Side-chain substitutions in a minibinder for HypA

The binder covers a surface of the Helicobacter hydrogenase maturation factor HypA where helices lie beside a strand, presenting hydrophobic side chains, charged groups and exposed backbone. The binder is a 94-residue miniprotein. All structures and changes in binding described here are computed predictions, with nothing measured at the bench.

Target sequence: MHEYSIVAALIEQCESIAAQNNATKIDEITLSVGERSGVEIELLKRAFEAFAEESTICNGAKLIIERQEVLLECKKCGKQTNAQNLKYSQCAHCQSDEVEIIKGRDIVLMRLNMLEC

Starting binder: SIYVVAANGDAPNGGPIDLDLMTPEELRRFYRRVVRDMVKHFATSKADARRMFDEALPEMRRNFEIAGDSAAQRRVEAELRRLFARSVARKFDQ

Predicted starting complex, target first:
Amino acid sequence: MHEYSIVAALIEQCESIAAQNNATKIDEITLSVGERSGVEIELLKRAFEAFAEESTICNGAKLIIERQEVLLECKKCGKQTNAQNLKYSQCAHCQSDEVEIIKGRDIVLMRLNMLEC
Amino acid sequence: SIYVVAANGDAPNGGPIDLDLMTPEELRRFYRRVVRDMVKHFATSKADARRMFDEALPEMRRNFEIAGDSAAQRRVEAELRRLFARSVARKFDQ
């Protein structure tokens, strides 16, 4: 269900943006998908292709997915580091386990290519 | 959560896509699309469709509760149950 809801929300947003810009079609969509977002990329792509068939604006649009790297903030030393060796619970600088994921959990619509014809 | 960080080319910046911020009418359109398209494209049997639908209901109810409109939630749930029944019949019945 998670991927289906994401795709439905994405298509709603794309349609809204197209309407605000008087666009009749979107031919390319770029998403940034966090390493810790919990999204299955292949299911997301399949769901997009299927649900986009029901949208005049999004039908046939190319979906491009970019990986969003995880950024950790250490509460002990204050440093911000990328996750090392898939270790999301430890500061790479001071080895503290008092870290927080501050980037890498989200899905971000980065770019739309729209057509007005 | 889904965000629109920046527009590119000919597109302006969009706002975040967050189910917690949807109005009741936005939620209605959203869940009607989810139910219709999920059954059409992904359900493999009536039982599979029922499981998918039942898994979606708690999330839908929570989002209407956050929007503060329990009357809309009840109307939309009844509407979704009818849409679900029609979608299942169309796909799996004559």

Each trial makes a substitution in the working design, meaning the best binder so far, and is judged against it.

1. The starting binder has no reliably modelled placement, so the partners of its first-helix residue His41 are unknown. What is the expected binding outcome of His41→Glu? Result: Probably diminished binding. The variant cannot be placed either, so contacts offer no explanation, and His41 stays.

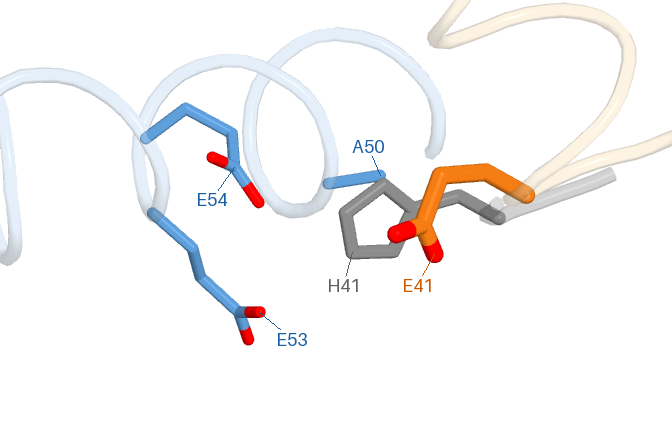
His41→Glu near target Ala50, Glu53 and Glu54, with the old side chain gray, the new one orange and target residues blue. Here and below, any dashes link polar atoms that lie close in one sampled model; the discussion ignores those that don't recur across predictions.

2. The contacts of neighbouring binder Lys40 are equally uncertain. If Lys40→Asn were made, would you call the result a stronger or weaker binder? Result: Weaker, by prediction. A positive charge is gone, but without a dependable structure we cannot say what it was doing.

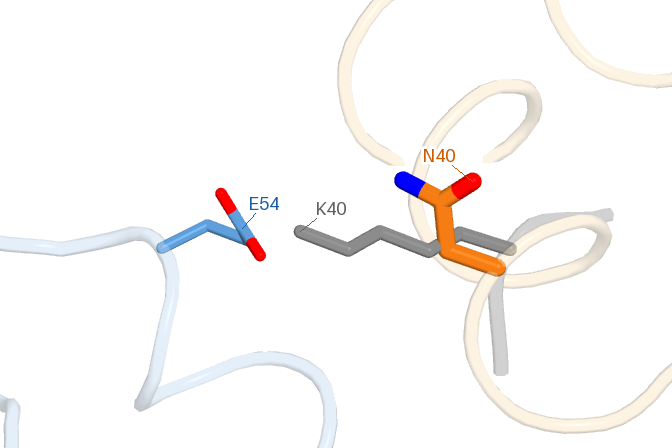
Lys40→Asn beside target Glu54.

3. Binder Phe42, in the same helix, also has no assignable partners. With Phe42→Leu, is predicted binding tightened or loosened? Result: Seemingly neither. Leucine is modelled against target Tyr4, Ala50 and Phe51, a reasonable setting for a hydrophobic group, but it brings no clear advantage and is not kept.

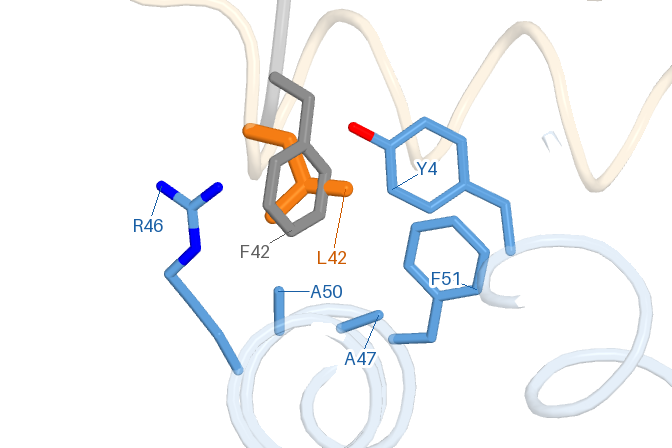
Phe42→Leu among target Tyr4, Arg46, Ala47, Ala50 and Phe51.

4. Val5 lies in the binder's first strand, its contacts likewise unknown. What is the expected outcome of Val5→Asp? Result: Probably greatly improved binding, and this becomes the working design. The binder now has a credible placement, yet Asp5 only grazes target Met110 and Arg111. Such light contact does not explain the gain; perhaps an exposed position near an arginine suits a carboxylate better than a hydrophobic group.

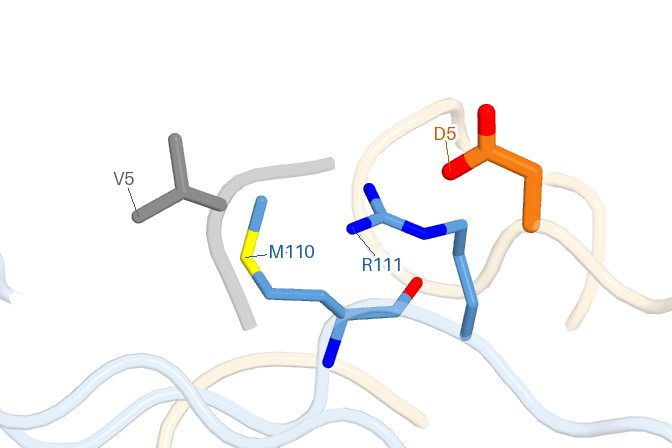
Val5→Asp near target Met110 and Arg111, with the old binder overlaid on the new pose.

5. In this working design, Lys40 rests against target Glu54 and forms a salt bridge with it. Would Lys40→Tyr make a stronger or weaker binder? Result: Much weaker, in the model. Tyrosine finds no stable partner. Binder Arg29 also loses its salt bridge to target Glu12, although binder Glu59 gains a hydrogen bond to target Ser5. Both replacements of Lys40 remove its charge, suggesting that the charge matters.

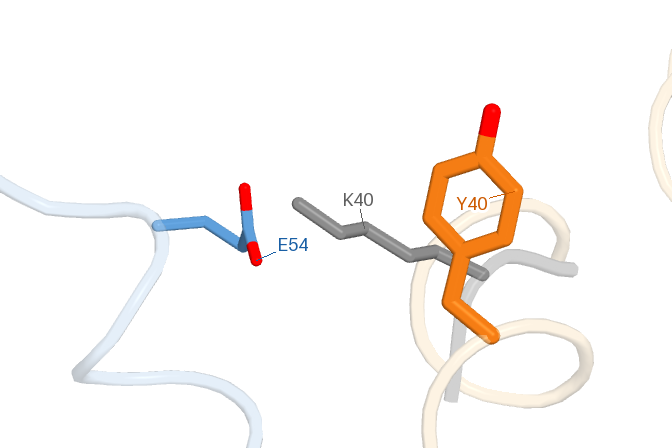
Lys40→Tyr beside target Glu54.

6. Arg36, a turn earlier in the binder's helix, just brushes target Glu54. Does Arg36→Phe tighten or loosen predicted binding? Result: Loosened, by the look of it. The ring lies against Glu54, and the hydrogen bond from binder Glu59 to target Ser5 appears again. A nonpolar ring is presumably a poorer neighbour for an acid than arginine is.

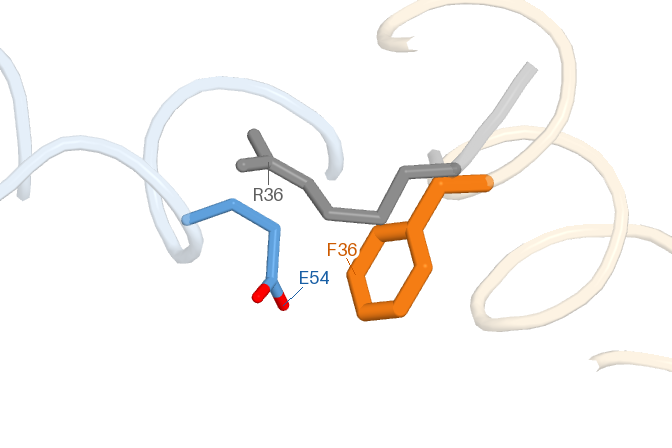
Arg36→Phe beside target Glu54.

7. Binder Asp37, also helical, touches target Phe51 and Glu54, putting two negative charges close together. What should we expect from Asp37→Glu? Result: Probably sharply diminished binding. Glutamate keeps both contacts and the like-charge pairing, while binder Arg33 loses its contact with target Ala8 and its salt bridge to target Glu12. The longer acid may push the helix out of position.

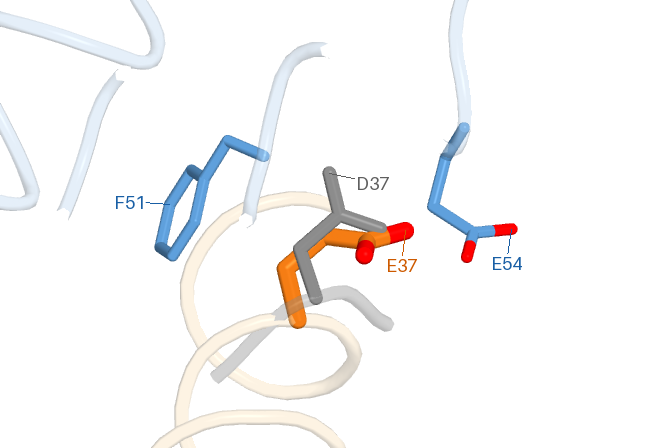
Asp37→Glu near target Phe51 and Glu54.

8. Gly15, in a binder loop, makes a backbone hydrogen bond with target Leu109. Would Gly15→Ser give a stronger or weaker binder? Result: Neither; predicted binding is comparable, and glycine stays. Serine keeps that bond and adds one to target Gln13. Meanwhile binder Tyr3 gains a contact, but binder Ala7, Ala11 and Asn13 lose interactions, so the effects plausibly cancel.

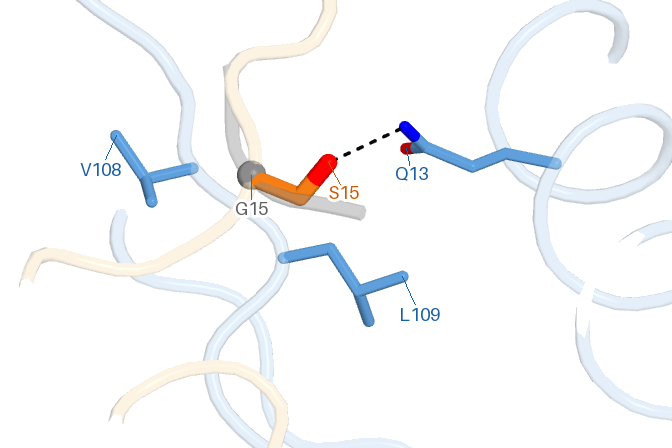
Gly15→Ser near target Gln13, Val108 and Leu109.

9. Binder His41 now sits against target Ala50, hydrogen bonding to its backbone and to target Glu54. With His41→Arg, is predicted binding tightened or loosened? Result: Greatly loosened, it appears. The binder can no longer be placed reliably. Since glutamate also fared worse, histidine's compact shape and bonding geometry probably matter more here than a charge of either sign.

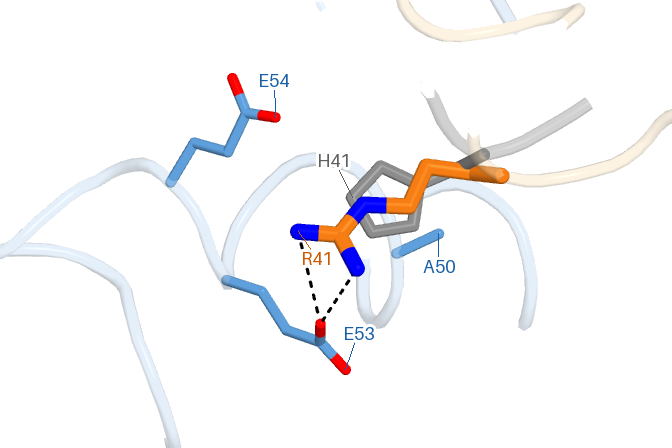
His41→Arg near target Ala50, Glu53 and Glu54.

10. Binder loop residue Ile17 nestles against target Leu10 and Ile107 and pairs with the latter's backbone. What is the expected outcome of Ile17→Val? Result: Probably much diminished binding. Valine keeps both interactions with Ile107 but touches target Ala9 in place of Leu10. Isoleucine's extra carbon seems necessary to fill this hydrophobic recess.

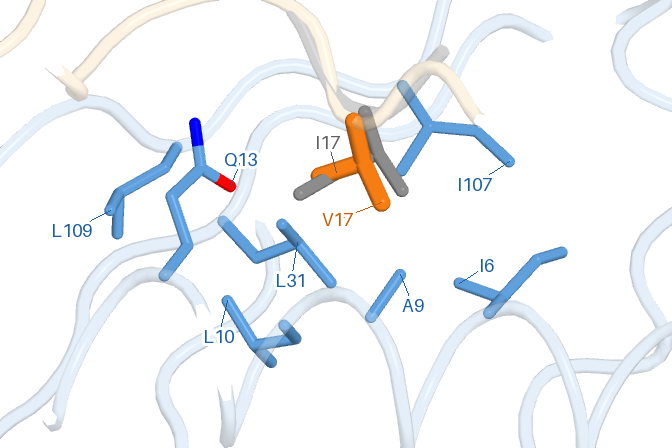
Binder Ile17→Val among target residues including Ile6, Ala9, Leu10 and Ile107.

11. Further along the binder's loop, Met22 leans on target Ala9. If Met22→Val were made, would the binder be stronger or weaker? Result: Far weaker, as computed. Valine makes no lasting target contact. Binder Ala11, Arg29 and Arg33 lose interactions too, though binder Asn13 gains one with target Ile17. Methionine's reach may steady both the loop and the following helix.

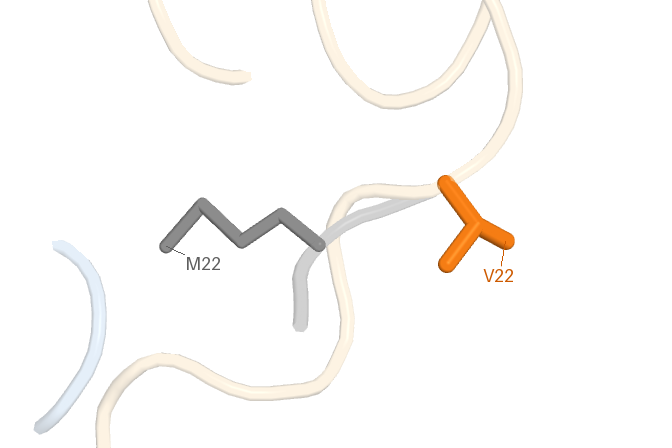
Met22→Val, with the old binder overlaid on the new pose and no target residue near enough to draw.

12. Return to binder Asp37, against target Phe51 and the like-charged Glu54. Does Asp37→Thr tighten or loosen predicted binding? Result: Tightened, by the look of it, and Thr37 joins the working design. Threonine contacts target Ala50 and Phe51. Binder Arg29 and Arg33 settle onto target Glu12 and Phe51 respectively, while binder Phe42 leaves target Ala47 and Phe51. A small neutral residue likely relieves the repulsion that both acids suffer.

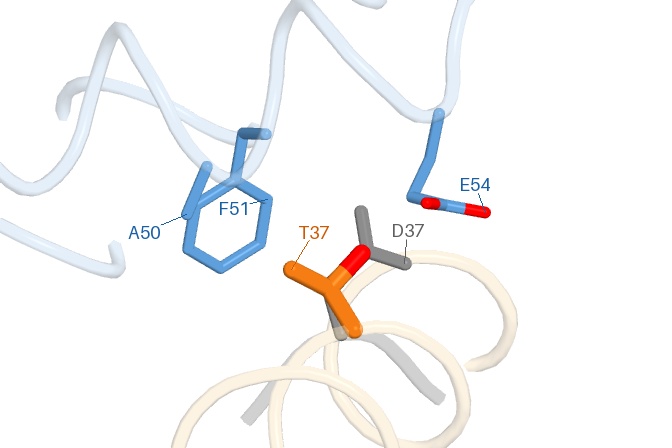
Asp37→Thr near target Ala50, Phe51 and Glu54.

13. Binder Ile17 now touches target Ile6 as well as Leu10 and Ile107. What binding outcome do you expect from Ile17→Ala? Result: Probably diminished binding. Alanine merely skims target Ala9, and the loop's backbone bonds to target Ile107 and Leu109 disappear. Binder Pro16 moves against target Ala9 and Leu10, apparently without compensating. As with valine, a shorter side chain seems to anchor the loop less well.

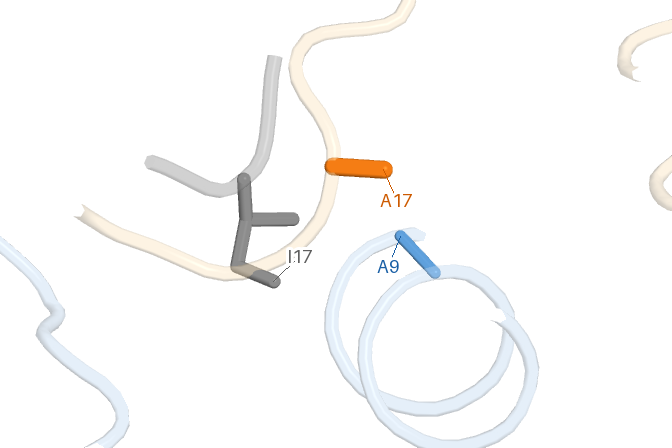
Binder Ile17→Ala near target Ala9, with the old binder overlaid on the new pose.

14. Ser1, at the binder's tip, lightly touches target Asn113, Met114 and Leu115. Would Ser1→Val make a stronger or weaker binder? Result: Much weaker, by prediction. Valine makes fuller contact with Asn113 and Leu115, so the contacts do not account for the loss.

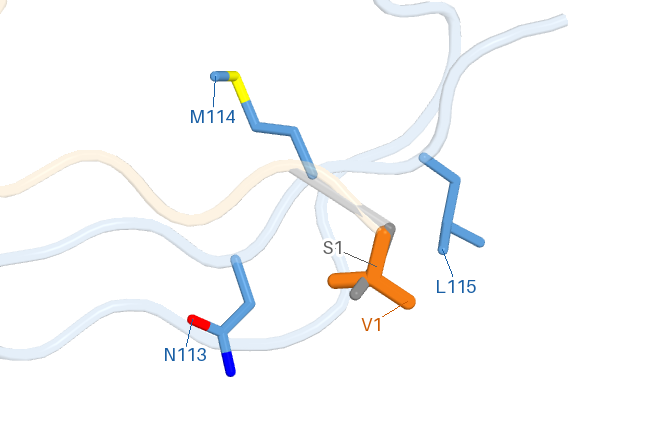
Ser1→Val near target Asn113, Met114 and Leu115.

15. Binder Asp5 remains in glancing contact with target Met110 and Arg111. With Asp5→Phe, is modelled binding tightened or loosened? Result: Loosened, it seems. The ring only grazes those residues and target Leu112. Binder Ile17 gains contact with target Ala9, but binder Ile2 and Tyr3 lose packing, and binder Val4 loses its backbone bond to Leu112. Taken with the original valine, this suggests that a hydrophobic residue here disfavors strand pairing.

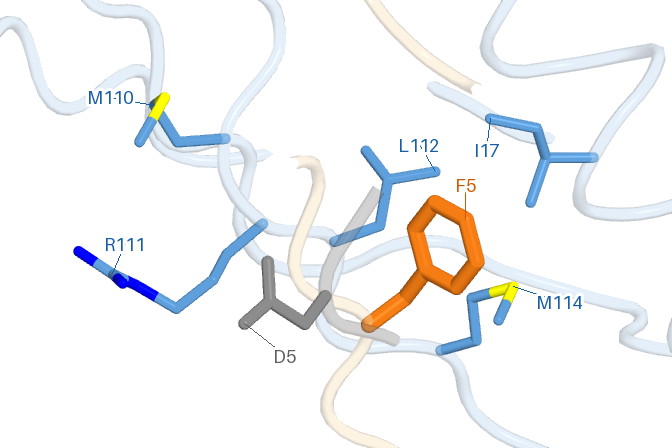
Asp5→Phe near target Ile17, Met110, Arg111, Leu112 and Met114.

16. Phe30, in the binder's first helix, lies on target Ser5, Ala8 and Ala9. What is the expected outcome of Phe30→Val? Result: Probably improved binding, and Val30 is carried forward. Valine keeps the same partners, binder Leu19 and Tyr31 now reach target Ser5, and binder Val4 reaches target Ile17. Less bulk against these small target residues may let the surrounding surfaces close together.

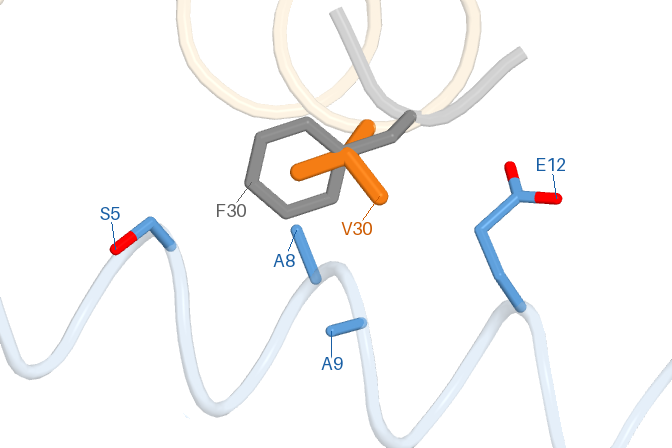
Phe30→Val near target Ser5, Ala8, Ala9 and Glu12.

17. One turn on, binder Val34 contacts target Tyr4, Ser5 and Phe51. Would you call the Val34→Thr variant stronger or weaker? Result: Neither; the prediction is comparable to before, and valine stays. Threonine retains only Tyr4, while binder Ile17 gains contact with target Gln13. Its similar branched shape may explain the tolerance.

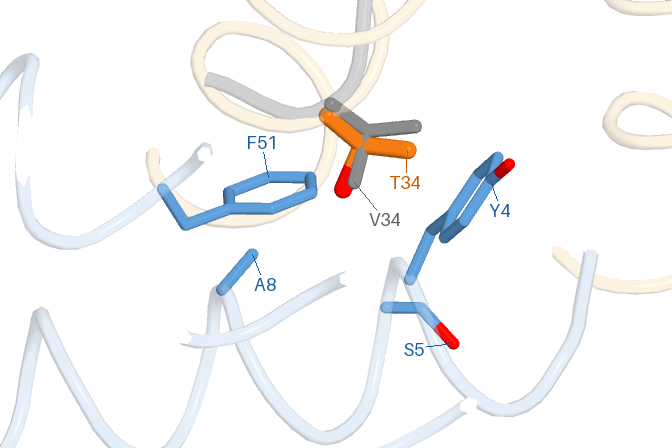
Val34→Thr near target Tyr4, Ser5, Ala8 and Phe51.

18. In the same helix, binder Arg29 lies against target Glu12 in a salt bridge. Does Arg29→Asp tighten or loosen predicted binding? Result: Seemingly neither, so arginine remains. Aspartate puts a like charge near Glu12 and some packing is lost elsewhere, while binder Asn13 gains a hydrogen bond to target Ser16. The bridge appears dispensable, perhaps because binder Arg33 also pairs with Glu12.

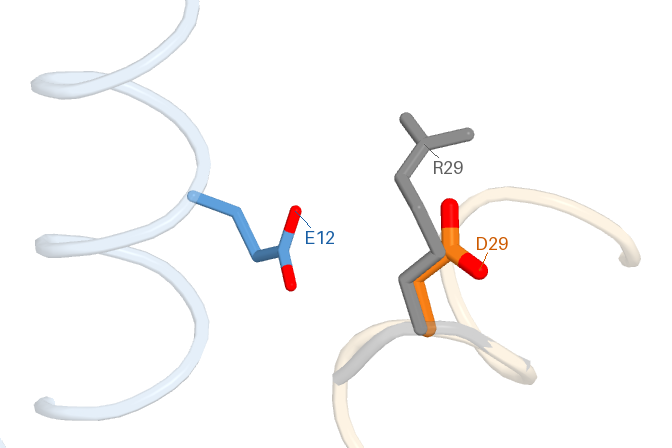
Arg29→Asp beside target Glu12.

19. Binder Ser1 now just brushes target Met114 and Leu115. What is the expected outcome of Ser1→Asn? Result: Probably unchanged binding, and serine is retained. Asparagine rests on Leu115. Compared with the valine result, this hints that polarity matters more at this tip than added contact.

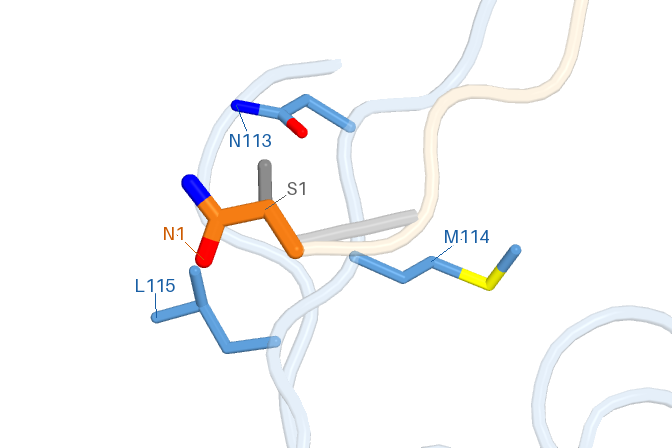
Ser1→Asn near target Asn113, Met114 and Leu115.

The best design overall comes from trial 16 and carries Val5→Asp, Asp37→Thr and Phe30→Val. It is predicted to bind far better than the start, with a confidently modelled interface.

Final binder: SIYVDAANGDAPNGGPIDLDLMTPEELRRVYRRVVRTMVKHFATSKADARRMFDEALPEMRRNFEIAGDSAAQRRVEAELRRLFARSVARKFDQ

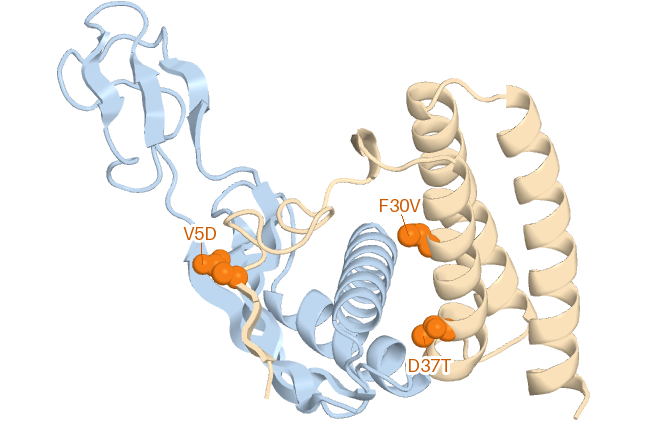
The final complex, with the target pale blue, the binder pale orange and side chains that differ from the start as orange spheres.

What, then, does HypA want from a binder? The predictions favor a strand and loop that pair with the target's backbone between Ile107 and Met114, through binder Ile2, Val4, Ala6, Ala7, Gly15 and Ile17. In this part of the binder they prefer aspartate at position 5, a polar residue at position 1, and the full hydrophobic reach of Ile17 and Met22.

On the binder's first helix, they favor compact side chains facing the target helices: valine at 30, valine or threonine at 34, and neutral threonine at 37. Binder Lys40 and His41 engage target Glu54, with arginine preferred to phenylalanine at nearby binder position 36. Binder Arg33 bridges target Glu12 and Glu15, though no trial tests it directly.

The predictions argue against hydrophobic replacements at binder positions 1 and 5, shortening 17 or 22, a bulky ring at 30, an acid at 37, and giving up Lys40 or His41.